Client: The target is a four-helix bundle copper-binding protein from Chloroflexota, and the site lies mostly along its helices.

Target sequence: MSQQSSDESMLSNQMADCIQDCLNSHAVCLDTAMSLLQKGHTYADPVRILLDCSELCATNAHFLIRNSPVYGSVLQACAQVCTHCAEVCDEIGENDCANACRASATSCEQMAKLIP

Starting minibinder: NEEEEQEEKLIKLWYEIYDASKEIYKKNPTKERRKLFKEILVKLIKLQNSDDEDFEEYYKKLEKMKKEVKEIVKKLSQ

Predicted starting complex, target first:
């Protein structure tokens, strides 16, 4: 097998993983934000971060699936926002959301390493 | 013009396949659903990077993939 074929498969697999992780984080962050909003304004700051992360994850997944020529910048932003969101989720005891955000942050970071 | 219409038709079909495949992937998916969705995503990504310029050949590949996705979704509904 050529190195070019092996490299292409690794990129495609990493991209698919990143898309899946980000679609999951989008859904989990949104659900978590909506749940916390019903508990009143005590969680306003976490809700803001969750909504930001949800929106960016959806955007990142769409850029990746379209193979946008500029998805590298969104990947970097998405990795940073997901990392911060995971920390916020840890602080408020939202373990499932924290795990989803960490998976997305890792996937974005791994994807960023494969970009020429 | 005809080239722009053909390209839009391919892009629309490609997104239809992607949208349909999201039925495989639910929030917090099982390992089986994640694997099936990943297989579809990898194929879609590879097709998008193809050097194939023939509209009819590329369209046939997309229609075949659409059938594959529909069969998977149908199985998961049973």

Consultant: The site combines hydrophobic target residues, including I19, L23 and I65, with acidic D17, D21 and D31. All structures and binding effects here are computed, not measured, and may be mistaken. Each step alters the parent sequence, meaning the best binder so far.

Client: What about P to E at position 29, V to A at 42, I to M at 45 and K to E at 46?

Consultant: That is predicted to impair binding greatly. In the parent's second helix, V42 and I45 cover target S12 and its neighbours. The variant has no reliable pose, so its contacts are unknown.

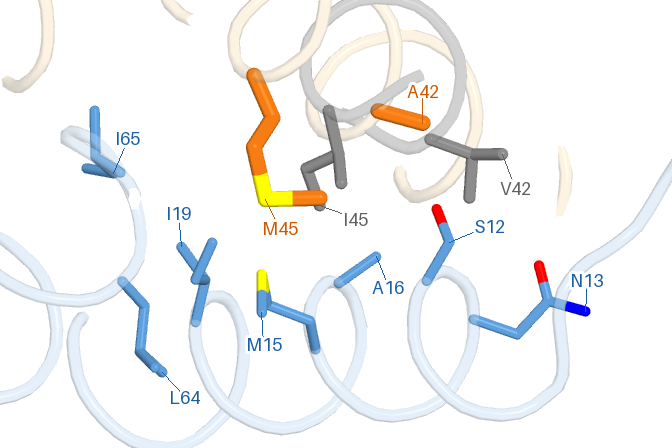
Swaps at 42 and 45 near target S12 and M15, with old side chains gray, new ones orange and target residues blue. Dashes in these pictures mark polar contacts in a single prediction; only those that persist from model to model count as bonds in the text.

Client: And W to F at position 14, Y to V at 18, K to M at 27 and Q to E at 48?

Consultant: Predicted binding is severely impaired, with no dependable pose. Binder W14 and Y18, on the first helix, normally lean on target I65, and methionine cannot keep the loop's salt bridge to target D31.

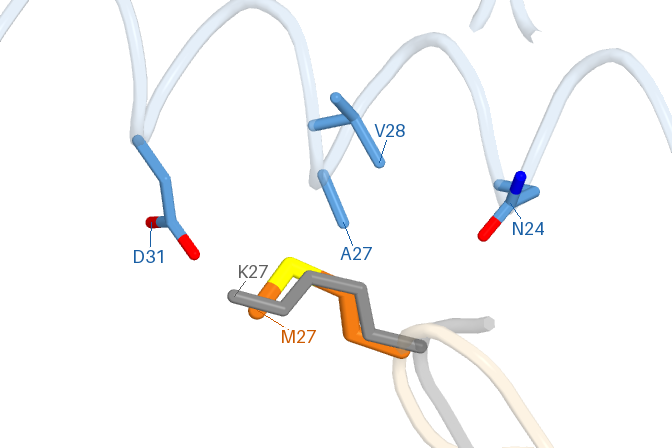
K to M at position 27, near target V28 and D31.

Client: Y to Q at position 18, F to Y at 37, I to V at 45 and Q to V at 48?

Consultant: These swaps are predicted to impair binding sharply. Placement is uncertain, but the smaller valine at 45 may cover target M15 and A16 less fully.

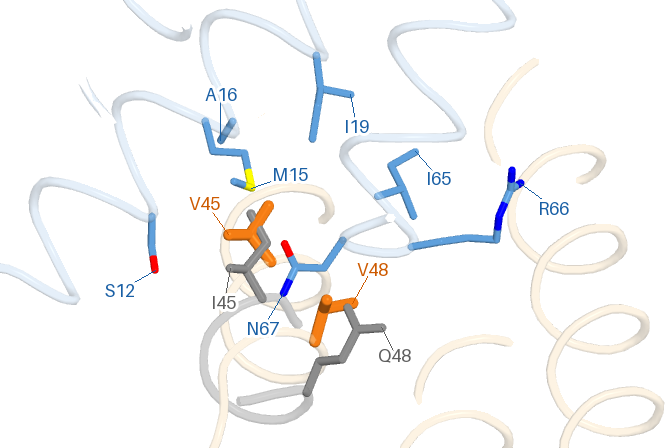
Valine swaps at 45 and 48, near target M15 and R66.

Client: How about F to Q at position 37 with N to Y at 49?

Consultant: The pair is predicted to impair binding. Binder F37 originally meets target Q20 and L23, while binder N49 hydrogen-bonds to target N67. Neither replacement can be placed confidently.

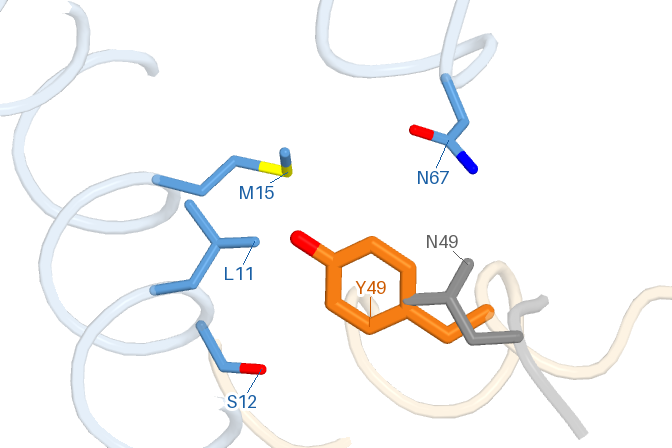
N to Y at position 49, near target N67.

Client: Y to A at position 15, Y to W at 25, K to A at 27 and K to E at 38?

Consultant: Expect greatly impaired binding, with no trustworthy pose. The two lysines form salt bridges with target D31 and D17, and glutamate at 38 could repel the latter.

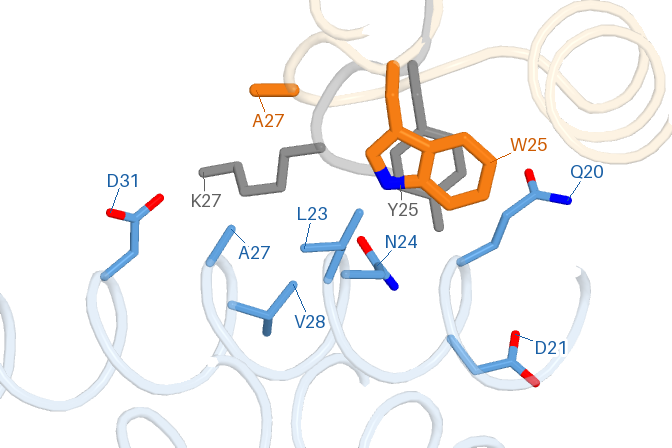
Swaps at 25 and 27, overlaid on the parent's pose near target N24 and D31.

Client: K to A at position 22, I to V at 45, Q to F at 48 and D to K at 51?

Consultant: Modelled binding is badly impaired, and the pose is unresolved. Of these binder residues, only I45 and Q48 touch the target steadily beforehand, making their swaps the likelier causes.

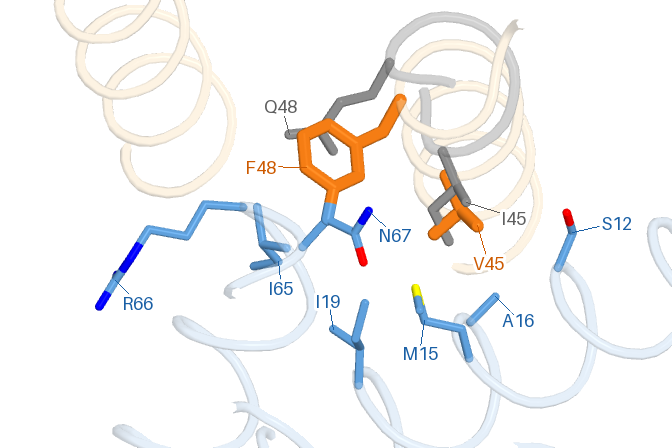
Swaps at 45 and 48, near target M15 and R66.

Client: F to Q at position 37 with Q to M at 48?

Consultant: This step is predicted to improve binding greatly, and both swaps enter the parent sequence. On the second helix, Q37 hydrogen-bonds to target Q20, replacing phenylalanine's packing. Binder M48 rests against target R66 instead of hydrogen-bonding to its backbone; methionine may suit arginine's hydrocarbon stem.

Elsewhere, binder I45 gains target I65, while binder Y25 and L41 lose target N24 and A16, respectively. Since Q37 fares worse when paired with Y49, the credit goes to the combination.

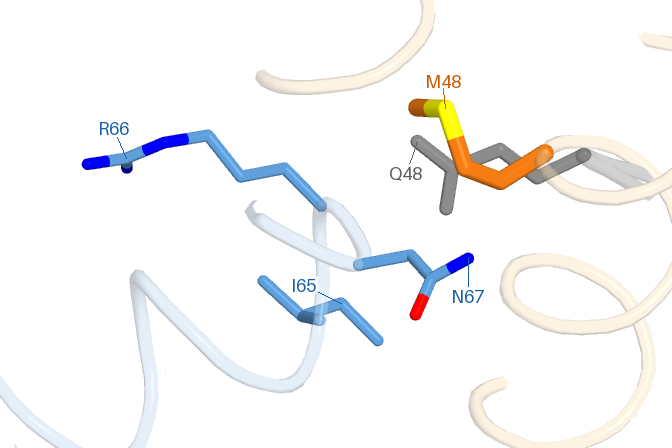
Q to M at position 48, near target R66.

Client: E to K at position 2, A to L at 20, K to R at 26 and V to A at 69?

Consultant: Together they are predicted to improve binding, so all four carry forward. In the binder's loop, K26 only grazes target A27, whereas R26 sits against it and forms a salt bridge with target D31. Binder R34 loses a hydrogen bond to target D17's backbone. Arginine's reach plausibly explains the gain, though the other swaps, which lack steady target contacts, could act through the fold.

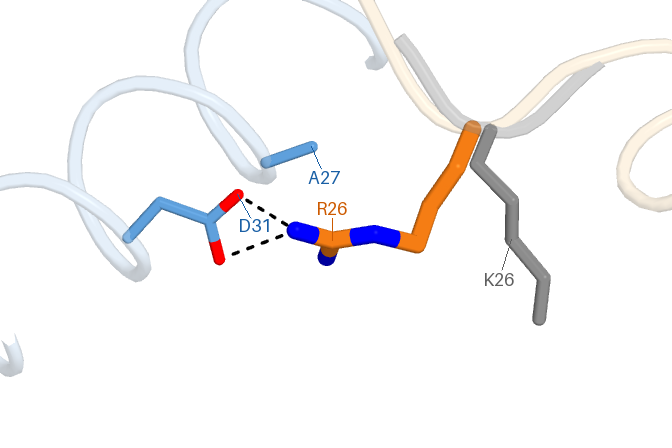
K to R at position 26, near target A27 and D31.

Client: Y to G at position 18, Y to M at 25, R to G at 26 and I to Y at 45?

Consultant: A large impairment of binding is predicted, without a settled pose. The glycines remove side chains that reach target H62, I65 and D31, and may loosen the backbone.

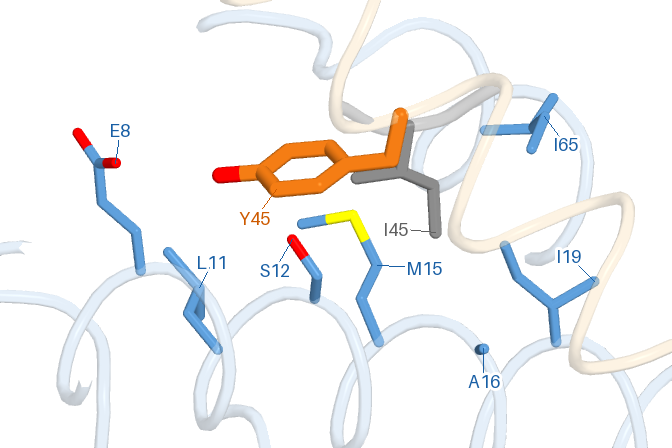
I to Y at position 45, overlaid on the parent's pose near target M15.

Client: N to Q at position 28 and Q to K at 37?

Consultant: These are predicted to impair binding heavily. The parent hydrogen-bonds to target N24 through N28's backbone, and to target Q20 through Q37. Lysine might partner that amide poorly, but no reliable pose shows this.

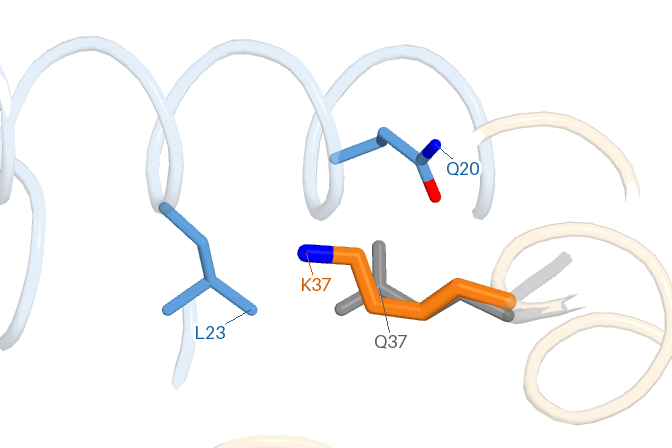
Q to K at position 37, near target Q20 and L23.

Client: Y to M at position 18 and R to K at 34?

Consultant: Computed binding is strongly impaired. Binder M18 keeps target I65 but trades H62 for L23. Binder K34 retains target Q20 yet loses arginine's salt bridges to target D17 and D21, suggesting charge alone is insufficient. Binder R26's salt bridge also disappears.

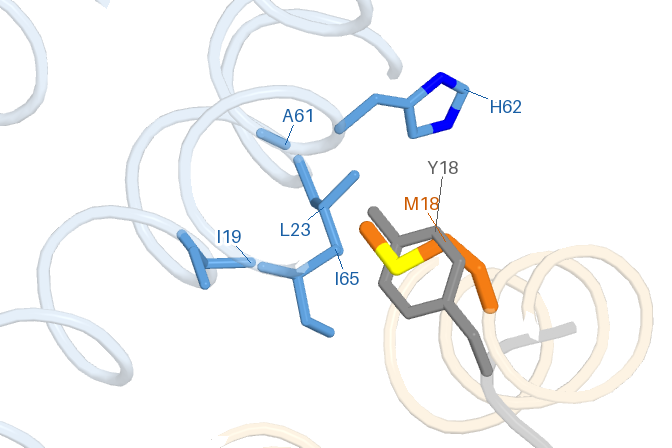
Y to M at position 18, near target L23, H62 and I65.

Client: R to L at position 26, K to D at 38, I to F at 45 and K to L at 46?

Consultant: That is expected to impair binding severely. The pose is unclear, but positive partners for target D31 and D17 are gone, and phenylalanine may crowd target M15.

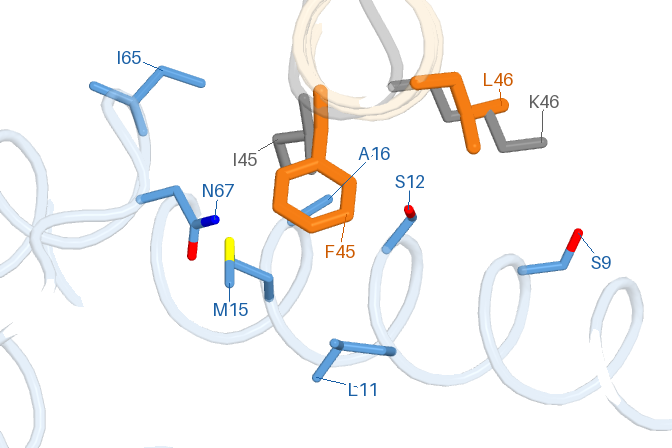
Swaps at 45 and 46, overlaid on the parent's pose near target S12 and M15.

Client: Y to M at position 18 with M to L at 65?

Consultant: Binding is predicted to be greatly impaired. Binder M18 touches target I65 but loses target H62, which now hydrogen-bonds to binder K22. Binder R26 and I45 lose some packing. The missing ring may matter, although the third-helix swap, making no steady target contact, could contribute indirectly.

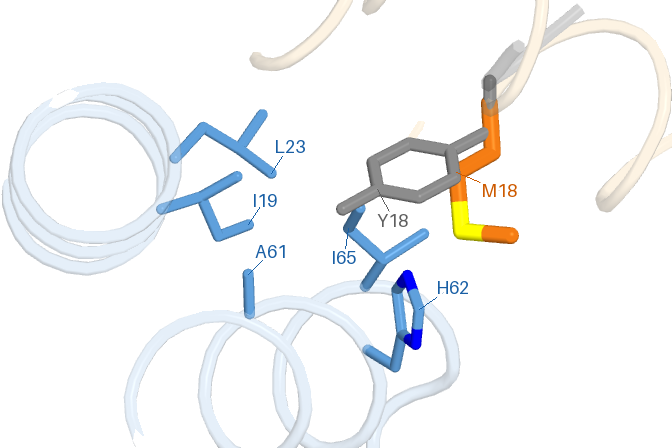
Y to M at position 18, near target H62 and I65.

Client: L to E at position 41, L to M at 44, I to V at 45 and K to L at 46?

Consultant: The prediction is sharply impaired binding, with uncertain placement. Binder L41 lies against target I19 and Q20, where burying a charge would probably be costly.

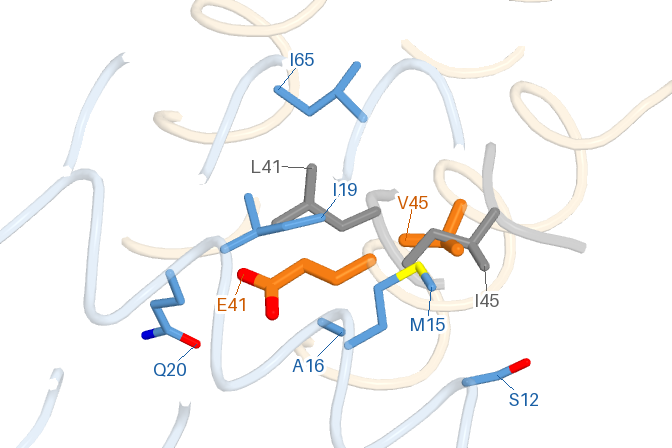
Swaps at 41 and 45, near target A16 and I19.

Client: K to Y at position 27, R to L at 34, V to W at 42 and K to T at 46?

Consultant: They impair predicted binding greatly. No firm pose emerges, but neutral residues at 27 and 34 cannot preserve salt bridges with target D31, D17 and D21.

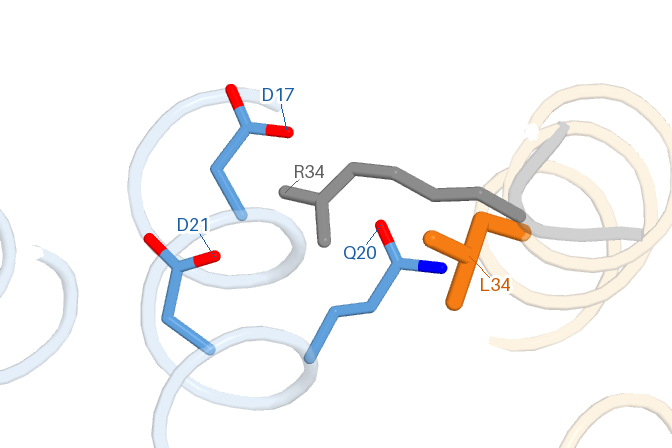
R to L at position 34, overlaid on the parent's pose near target D17 and D21.

Client: R to L at position 26, K to Y at 27, Q to R at 37 and N to P at 49?

Consultant: Modelled binding is heavily impaired, leaving the pose in doubt. Target D31 loses both its positive partners, and proline lacks the amide that suits target N67.

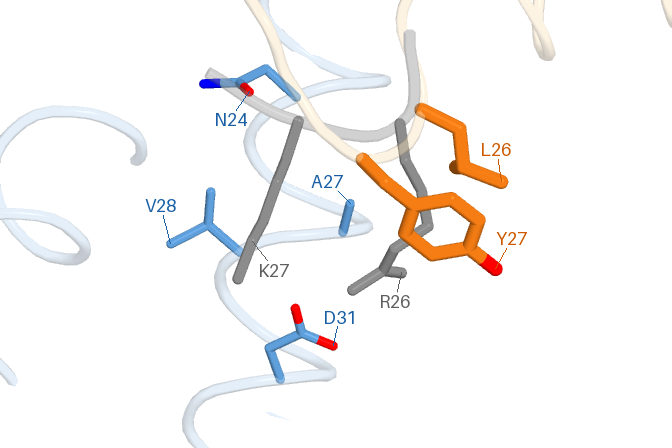
Swaps at 26 and 27, overlaid on the parent's pose near target D31.

Client: Y to M at position 18 and N to Y at 49?

Consultant: This pairing is predicted to impair binding badly. The original residues engage target H62, I65 and N67; without a credible new pose, the contacts cannot explain the loss.

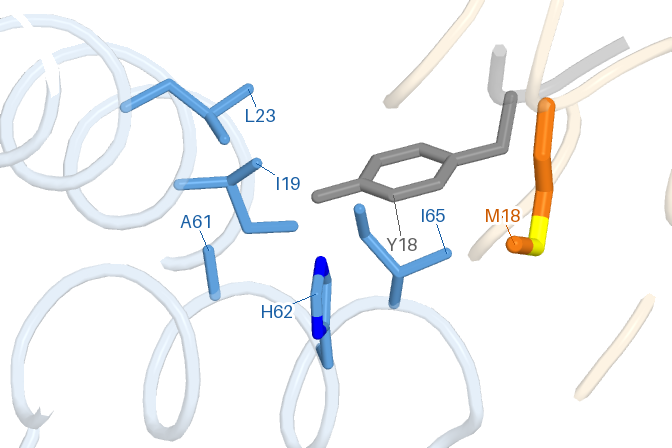
Y to M at position 18, near target H62 and I65.

Client: Y to E at position 18, R to K at 34, L to Y at 41 and K to Q at 46?

Consultant: Severely impaired binding is expected, and the new contacts are unknown. Glutamate probably suits target I65 less than tyrosine does, and lysine may again miss the target's aspartates.

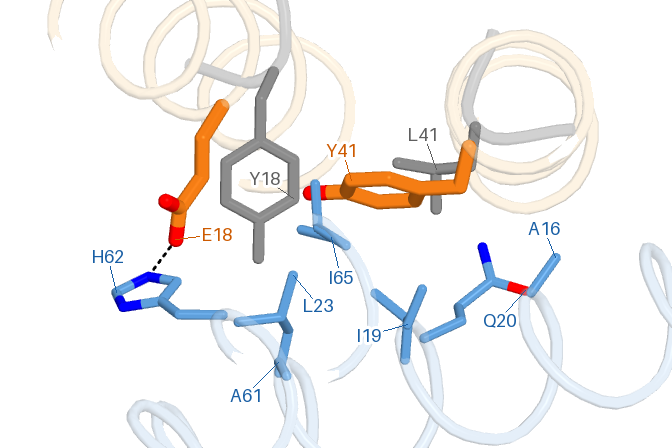
Swaps at 18 and 41, near target I19 and I65.

Client: Which design comes out best?

Consultant: The parent sequence carrying K2, L20, R26, Q37, M48 and A69, which is predicted to bind far better than the start.

Final sequence: NKEEEQEEKLIKLWYEIYDLSKEIYRKNPTKERRKLQKEILVKLIKLMNSDDEDFEEYYKKLEKMKKEAKEIVKKLSQ

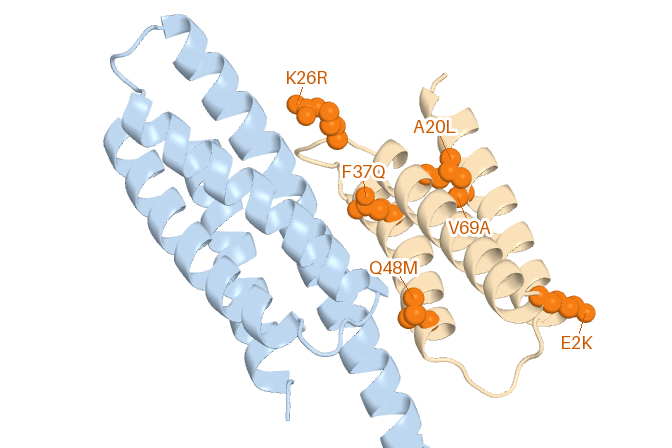
The final complex, with the target pale blue, the binder pale orange and changed side chains as orange spheres.

Client: What does this target want from a binder?

Consultant: The predictions favor hydrophobic contacts flanked by positive charges. Binder W14 and Y18 supply rings against target I65, while aliphatic L41, L44 and I45 cover target M15, I19 and I65. Binder R34 and K38 serve the target's D17 and D21 patch, and binder R26 and K27 pair with target D31. Binder Q37 and M48 are favored together, facing target Q20 and R66, with binder N49 hydrogen-bonding to target N67.

The predictions disfavor removing those positive charges, losing the ring at binder position 18, or resizing binder I45. Every swap comes with others, so each individual preference remains an inference.